A tyrosine on one strand of the target lay among side chains from the neighbouring helices, at a site that mixed hydrophobic residues with acidic ones. The target was a DUF5104 domain-containing protein from Butyrivibrio sp. INlla14, possibly a single domain of it, and the binder was a nanobody.

Target sequence: MDYDLYADVVIDQLIEIINARDAQKLSDCFTKEKSEENITKCNAGEILDFIEGEVLDYERVTDRIRKSNGGLFSNQYAIFFVRVYDIKTTQNEYRICYNYCYCNGDPDKEGMVSLGVSTLEDYDKGAVLYYGIPGLYISTCDNANDIEEIKTNYGEKFDNGELVPLEN

Starting nanobody: QVQLVESGGGLVQPRGSLRLSCAASGFTPFIIFTSWYRQAPGKEREMVSTITYNSKYINYSDSVKGRFTISRDNAKNTVYLHMNSLKPEDTAVYYCNALVGSKSPWGQGTQVTVSS

Structure prediction before any mutation:
């Protein structure tokens, strides 16, 4: 599997959805097993409203791949693509962190697990982005402690209970 | 639950042209790439062309290079195969296949017949 090809296709499709302002398509990118806790209560429309302007360009900041097995007696496995991008719009610059799950043989677990967004300005002032937060969230310098509490509560549920902090 | 529907096949004279379409419908989270395959009577299915969703990677089999062009229209969720300079050897059922997450659904196929 060419993981860089996968990641490039995922970010390009996300950019198209953002520029089309298609909240339904953004929601449809997520797995069928969305967190029932609805921990951030952020929806796709709020993400699209937060990202102002038309995306012109992006730059990959970090990339990680995490692999897990389906259990002791299963041949299923999952691969998580964790990517951080800086995106430049006509109005602002943003940092996004997404976590996309590839699950061979389990379509209900396949798709976007997490999408967090911050302005670059807020990120430089202490906003945090983590891949272990299920669903959609907006991160600011004002809510960083709340995001870290959510990470603590849900990071261990994500896969094997281990979180890997995003590098600054 | 992604459905792929091919269209545009038919009977054509040698050196003629056809455009095949592969339309995707249903739940389509992330299409990674779409490929055209073909299968002539008594032969194995073979790859013809592949295009990624972002069009940054395009590949052709040697037998069709320079004659066939693959393209896509994301607004219509459709991939095209423009076939030029058709030969009797291009006669086959043409199938669309897409990688959607970890799934690889197939279309039902469309017949292309190049008269000799």
């Amino acid at each position: 599997m060419d993981y860089d090809l996968y990641a490039d296709v995922v970010i390009d499709q996300l950019i198209e959805i953002i520029n089309a302002r298609d909240a339904q398509k953004l929601s449809d990118c997520f797995t069928k097993e969305k967190s029932e806790e609805n921990i951030t209560k952020c929806n796709a429309g709020e993400i699209l409203d937060f990202i102002e302007g038309e995306v012109l360009d992006y730059e990959r900041v970090t990339d990680r791949i995490r692999k897990s097995n389906g259990g002791l007696f299963s041949n299923q496995y999952a691969i998580f693509f964790v990517r951080v991008y800086d995106i430049k719009t006509t109005q602002n610059e943003y940092r996004i962190c997404y976590n996309y799950c590839y699950c061979n043989g389990d379509p209900d677990k396949e798709g976007m697990v997490s999408l967090g967004v911050s302005t670059l300005e807020d990120y430089d002032k202490g906003a945090v982005l983590y891949y272990g937060i299920p669903g959609l969230y907006i991160s600011t310098c004002d809510n960083a402690n709340d995001i870290e509490e959510i990470k603590t509560n849900y990071g261990e549920k994500f896969d094997n209970g281990e979180l890997v902090p995003l590098e600054n | 639950q992604v459905q792929l529907v091919e269209s545009g096949g038919g009977l054509v004279q040698p050196r003629g042209s056809l455009r095949l379409s592969c339309a995707a419908s249903g739940f389509t989270p992330f299409i990674i790439f779409t490929s055209w395959y073909r299968q002539a009577p008594g032969k194995e299915r073979e790859m013809v062309s592949t295009i990624t969703y972002n069009s940054k990677y395009i590949n052709y089999s040697d037998s069709v290079k320079g004659r066939f062009t693959i393209s896509r229209d994301n607004a219509k969720n459709t991939v095209y195969l423009h076939m030029n300079s058709l030969k009797p050897e291009d006669t086959a059922v043409y199938y669309c296949n897409a990688l959607v997450g970890s799934k690889s659904p197939w279309g039902q196929g469309t017949q292309v017949t190049v008269s000799s």

All structures were predicted, and every verdict on binding rests on scoring those models rather than on measurement. Residues are numbered sequentially along each chain, not by an antibody scheme. Each variant was made from, and compared with, the best design so far, called the reference.

## Variant 1: F30L

The binder's F30, in CDR1, lay against target residues V10, Q13, L14, C29, Y100 and M112. Replacing it with leucine weakened the modelled interaction. L30 still met the target's V10, Q13 and Y100 but not L14, C29 or M112, so the smaller side chain probably left this largely hydrophobic pocket underfilled.

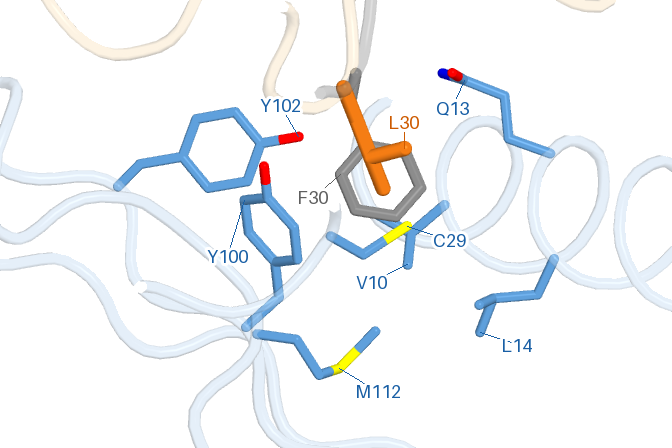
F30L beside target V10, Q13, L14, C29, Y100 and M112, with the old side chain gray, the new one orange and target residues blue. These views use one predicted model apiece and draw its polar contacts as dashes; some don't hold up in repeat predictions, and the text doesn't count them.

## Variant 2: F30L+F33Y

The same leucine was paired with a tyrosine at binder position 33, where phenylalanine had made no steady contact. This variant ranked about level with the reference, which was retained. L30 touched only the target's Q13 and Y100, while Y33 grazed L5. Since F30L alone had ranked lower, the tyrosine may have offset the loss, though the contacts did not show how.

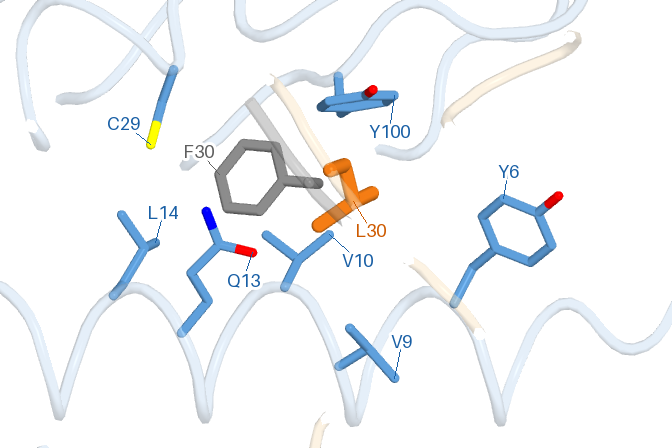
F30L with target V10, Q13, L14, C29 and Y100.

## Variant 3: G101N

In CDR3, the binder's G101 formed a backbone hydrogen bond to target Y6. With asparagine there, the design underperformed in silico and could not be placed reliably on the target. Glycine allows close approach and unusual backbone angles, and the loop may have needed either.

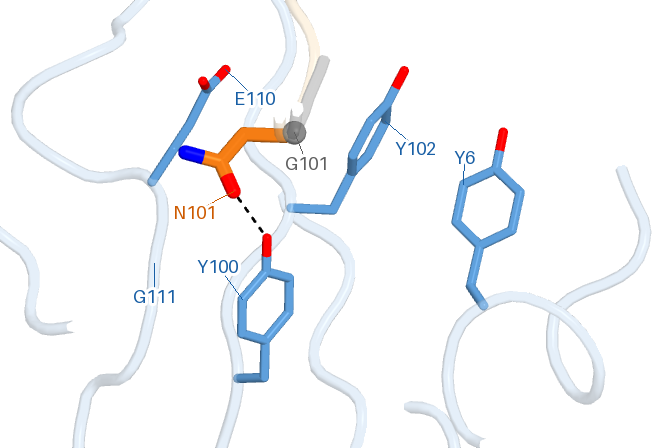
G101N near target Y6, Y100, Y102 and E110.

## Variant 4: I32N+S102N

The binder's I32 rested on target Y6. Its S102 lay against target Y102 and hydrogen-bonded to E110 and the backbone of C103. Changing both to asparagine was predicted to destabilize the complex severely, and no dependable binding mode emerged. A polar amide is a poor substitute for isoleucine against an aromatic ring, but either mutation could have contributed.

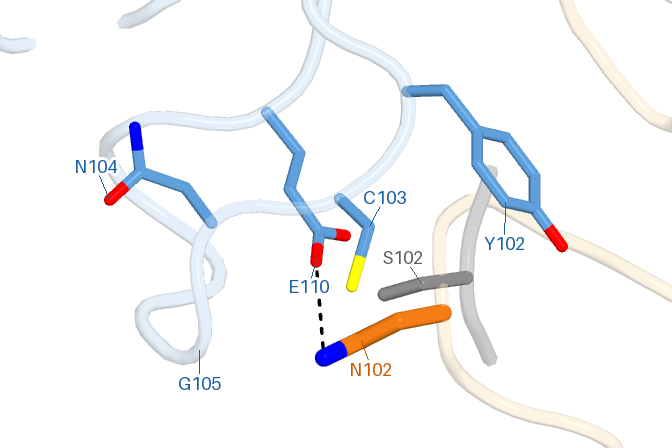
S102N near target Y102, C103 and E110.

## Variant 5: N54K

The binder's N54, in CDR2, sat against target D12 and hydrogen-bonded to it. The lysine variant ranked lower, and its position on the target was uncertain. A positive charge might seem a natural partner for aspartate, but the short amide probably suited the spacing better than a long, flexible chain.

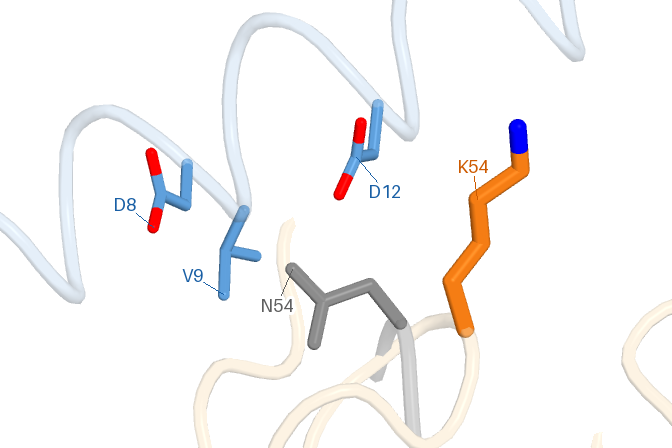
N54K beside target D8, V9 and D12.

## Variant 6: F30Y

This mutation added a hydroxyl to the binder's F30, the ring seated between target residues including L14, Y100 and M112. The modelled interaction became much weaker, with no convincing docked arrangement. The pocket may have offered neither room nor a hydrogen-bond partner for the extra oxygen.

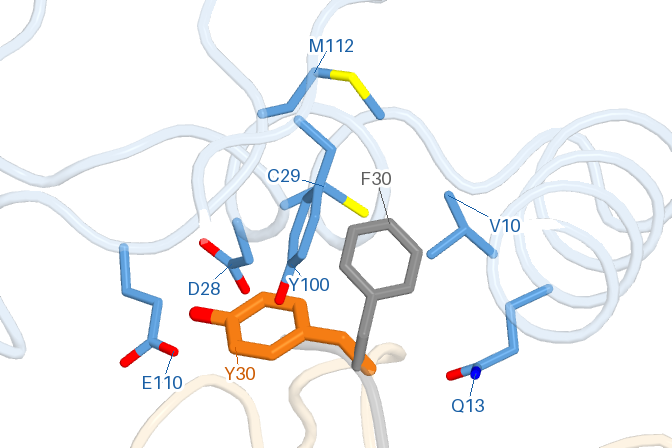
F30Y, laid onto the reference pose, with target V10, Q13, C29, Y100 and M112.

## Variant 7: F33Y+L99K

The binder's F33 had no steady partner, while its L99, in CDR3, leaned on target Y6. The double mutant outperformed the reference in silico and replaced it. Y33 made no lasting contact, and K99 only brushed target Y102. Elsewhere, the binder's F30 gained a backbone hydrogen bond to target Q13, and its I32 reached L5 and V9. The benefit may have come indirectly from better seating of CDR1, and could not be assigned to either mutation.

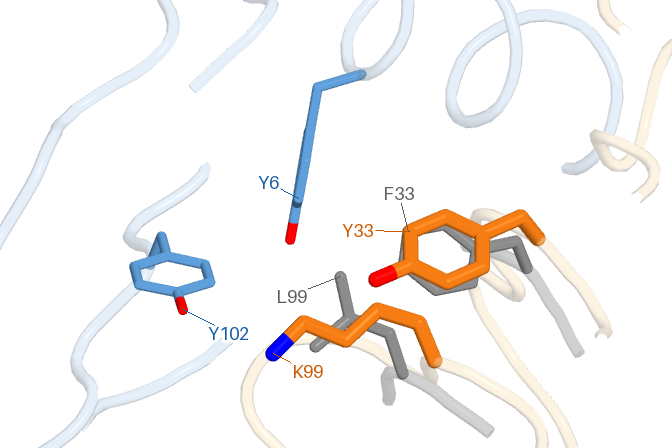
L99K and F33Y with target Y6 and Y102.

## Variant 8: S102Q+K103T

In the new reference, the binder's S102 touched target Y102 and hydrogen-bonded to E110, and its K103 just reached P107. Mutating the pair weakened the modelled interaction. Q102 hydrogen-bonded to the target's Y102 and E110 and also met C103 and N104, while T103 settled on P107. However, the binder's I32 lost target L5 and V9, suggesting that new contacts in CDR3 came at the expense of CDR1.

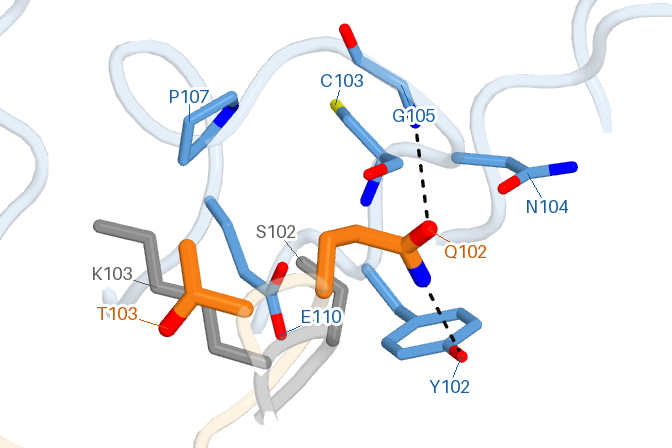
S102Q and K103T with target Y102, C103, N104, P107 and E110.

## Variant 9: S102N

Here the binder's S102, partner of target Y102 and E110, was changed alone. Asparagine was predicted to destabilize the complex. It bonded to the backbone of target P107 and lay against E110, without the serine's hydrogen bonds to that glutamate. The binder also lost the F30 backbone bond to target Q13 and the I32 contact with L5. A larger side chain here may have nudged the nanobody out of register.

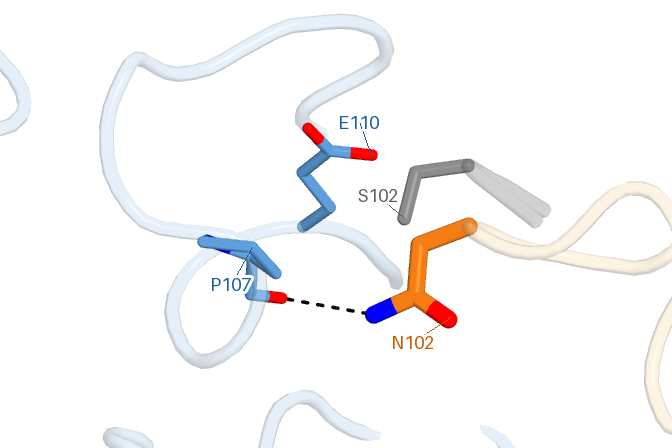
S102N with target P107 and E110, the old binder laid onto the new pose.

## Variant 10: Y57N+S102G

The binder's Y57, in CDR2, rested on target L5, and its S102 still engaged Y102 and E110. With both side chains reduced, the design ranked higher and became the reference. N57 kept the L5 contact, and G102 kept a backbone hydrogen bond to E110. The binder's K99 now formed a salt bridge with target E110, and its N54 touched V9. Removing the serine may have opened the glutamate to the lysine, although Y57N could also have contributed.

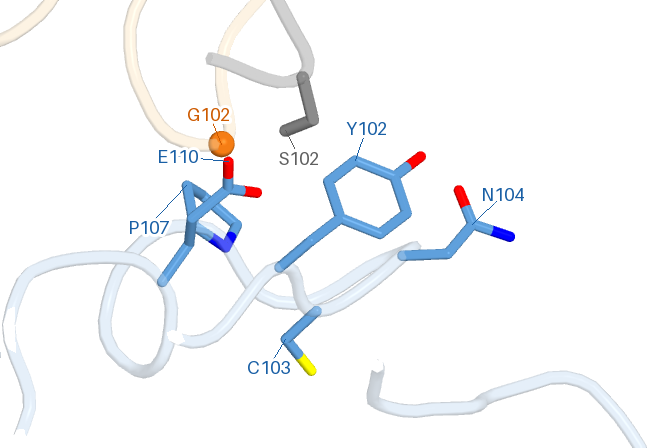
S102G with target Y102, P107 and E110.

## Variant 11: Y33L+N54H

The binder's Y33 had no steady target contact, and its N54 lay against target V9. This pair of mutations underperformed badly in silico, leaving the binding mode unresolved. Histidine may have been too bulky beside the helix, or leucine may have removed indirect support for CDR1.

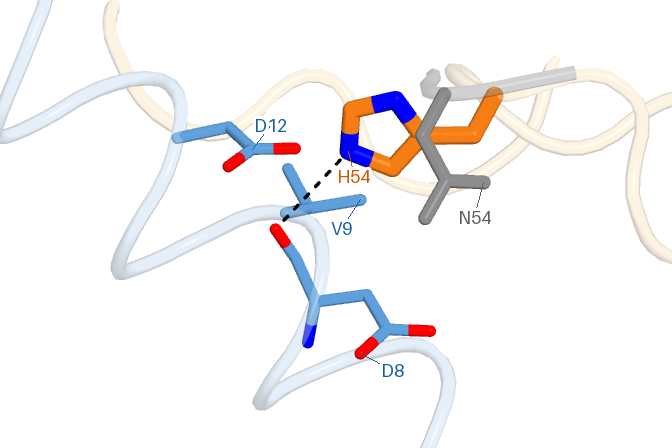
N54H beside target D8, V9 and D12.

## Variant 12: P29N

The binder's P29, in CDR1, was in contact with target C29. Asparagine was predicted to stabilize the complex and was carried forward. N29 hydrogen-bonded to the backbone of target E110, a bond the proline side chain could not make and a likely source of the gain. Contacts along the helix also shifted: the binder's N54 again bonded to target D12, and its T52 met V9 as I32 and Y53 let go of it.

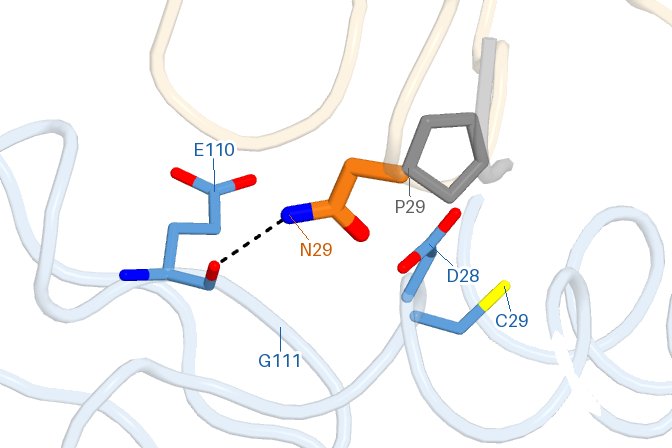
P29N with target D28, C29, E110 and G111.

## Variant 13: F30P

The binder's F30 still filled the pocket of target V10, Q13, L14, C29, Y100 and M112. Proline ranked far lower and gave no trustworthy model of the complex. Its small ring probably could not reach into the pocket, and its constrained backbone may have distorted CDR1.

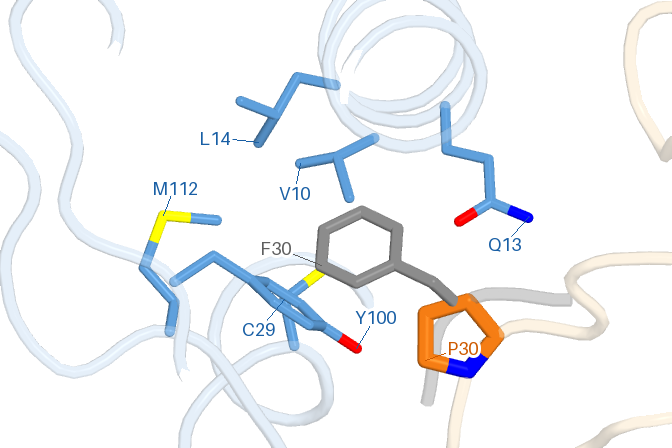
F30P with target V10, Q13, L14, C29, Y100 and M112.

## Variant 14: F30L

Leucine was tried again in place of the binder's F30, whose pocket contacts were unchanged in this reference. The modelled interaction grew weaker. L30 reached target V10, Q13, C29 and Y100 but missed L14 and M112. Every leucine variant had missed those two, which suggested that they called for the reach of a phenyl ring.

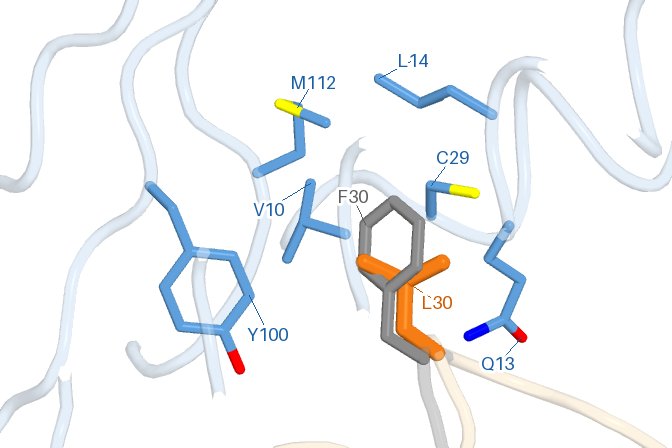
F30L with target V10, Q13, L14, C29, Y100 and M112.

## Variant 15: F30Y+N54K

These mutations altered both the binder's pocket-filling F30 and its N54, which bonded to target D12. Together they were predicted to destabilize the complex greatly. K54 did form a salt bridge with D12, but the nanobody shifted. Y30 met target V9, V10, C29 and Y100 while losing Q13, L14 and M112, and the hydrogen bonds from binder N29 to E110 and from I31 to Q13 disappeared. Each mutation had ranked lower alone, and the salt bridge apparently could not compensate for a displaced CDR1.

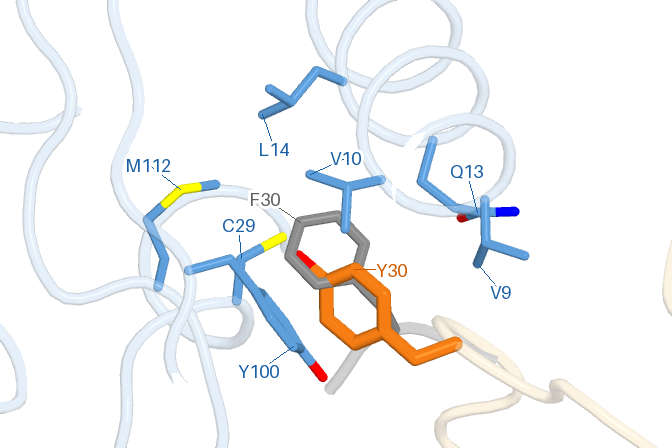
F30Y with target V9, V10, Q13, L14, C29, Y100 and M112.

## Variant 16: F27Y+N54R

The binder's F27 made only glancing contact with target K25, while its N54 held D12. The variant fell far below the reference in rank and could not be docked with confidence. Arginine, like lysine, may have been too long for position 54, though an effect of Y27 could not be excluded.

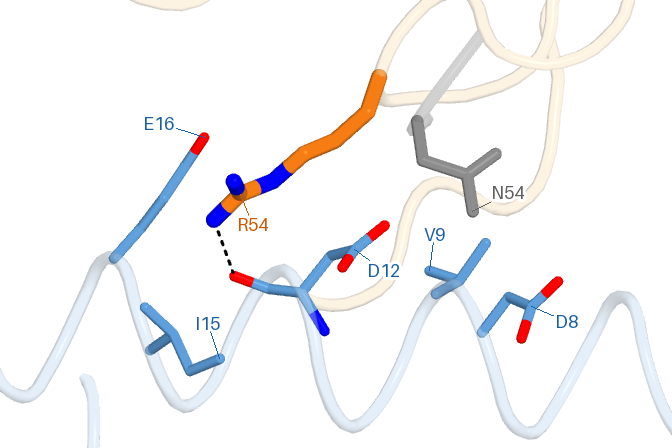
N54R near target D8, V9, D12 and E16.

## Variant 17: F30W+N54D

Tryptophan replaced the binder's F30 in the pocket beside target Y100, and aspartate replaced its N54 next to target D12. The modelled interaction weakened sharply, and no reliable pose was found. The indole may have overfilled the pocket, and the new carboxylate would be expected to repel D12, but the two effects were not separated.

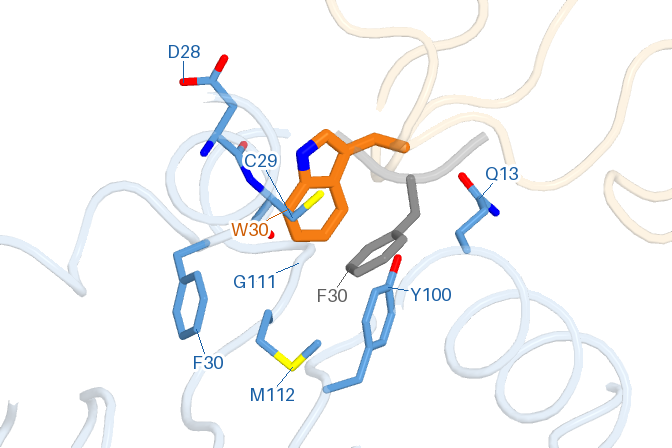
F30W, laid onto the reference pose, with target Q13, C29, Y100 and M112.

## Variant 18: G102Q

The binder's G102 lightly touched target P107 and E110. Glutamine underperformed in silico by a wide margin. It lay against target Y102, C103 and P107 and formed hydrogen bonds with C103 and E110. Yet the salt bridge from binder K99 to E110 was lost, as was the T52 contact with V9. Bulk at this position again seemed to disrupt more useful interactions than it added.

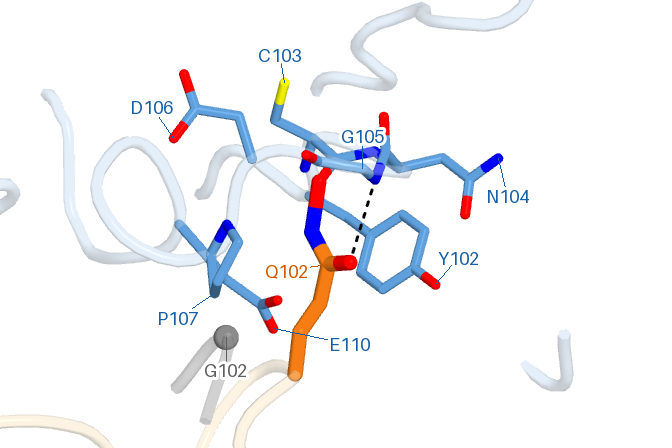
G102Q with target Y102, C103, P107 and E110.

## The best design and what the target favored

The best design was variant 12, carrying P29N+F33Y+Y57N+L99K+S102G. It ranked far higher than the starting nanobody, although its predicted interface was only moderately confident.

Final nanobody: QVQLVESGGGLVQPRGSLRLSCAASGFTNFIIYTSWYRQAPGKEREMVSTITYNSKNINYSDSVKGRFTISRDNAKNTVYLHMNSLKPEDTAVYYCNAKVGGKSPWGQGTQVTVSS

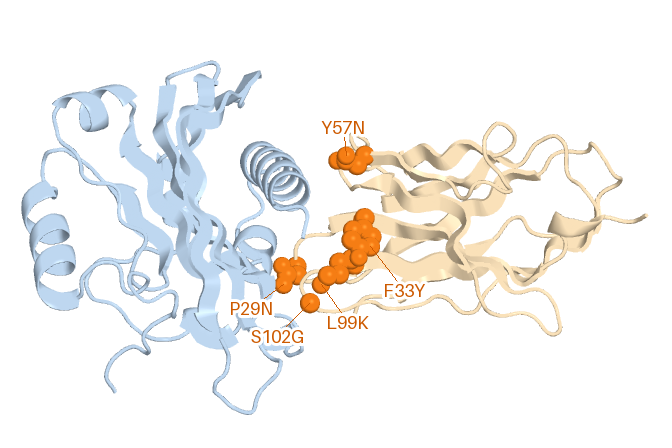
The final complex, with the target pale blue, the binder pale orange and the side chains that differ from the start shown as orange spheres.

The predictions favored phenylalanine at binder position 30, filling the pocket of target V10, Q13, L14, C29, Y100 and M112. Leucine appeared too small, and variants with tyrosine, tryptophan or proline ranked far lower. Beside it, the binder's I31 bonded through its backbone to target Q13, and I32 provided a hydrophobic contact with Y6.

Along the same target helix, the models favored a short, neutral amide at binder position 54 to pair with D12. The binder's Y53 bonded to target E16, its T52 covered L5 and V9, and its N57 also touched L5. Target E110 was best served by asparagine at binder position 29, bonding to its backbone, and lysine at 99, pairing with its charge. The predictions also favored keeping CDR3 compact, with glycine at 101 and glycine or serine at 102. They argued against long or charged residues at 54, and against amide side chains at 102, whose new contacts came with losses elsewhere in the interface.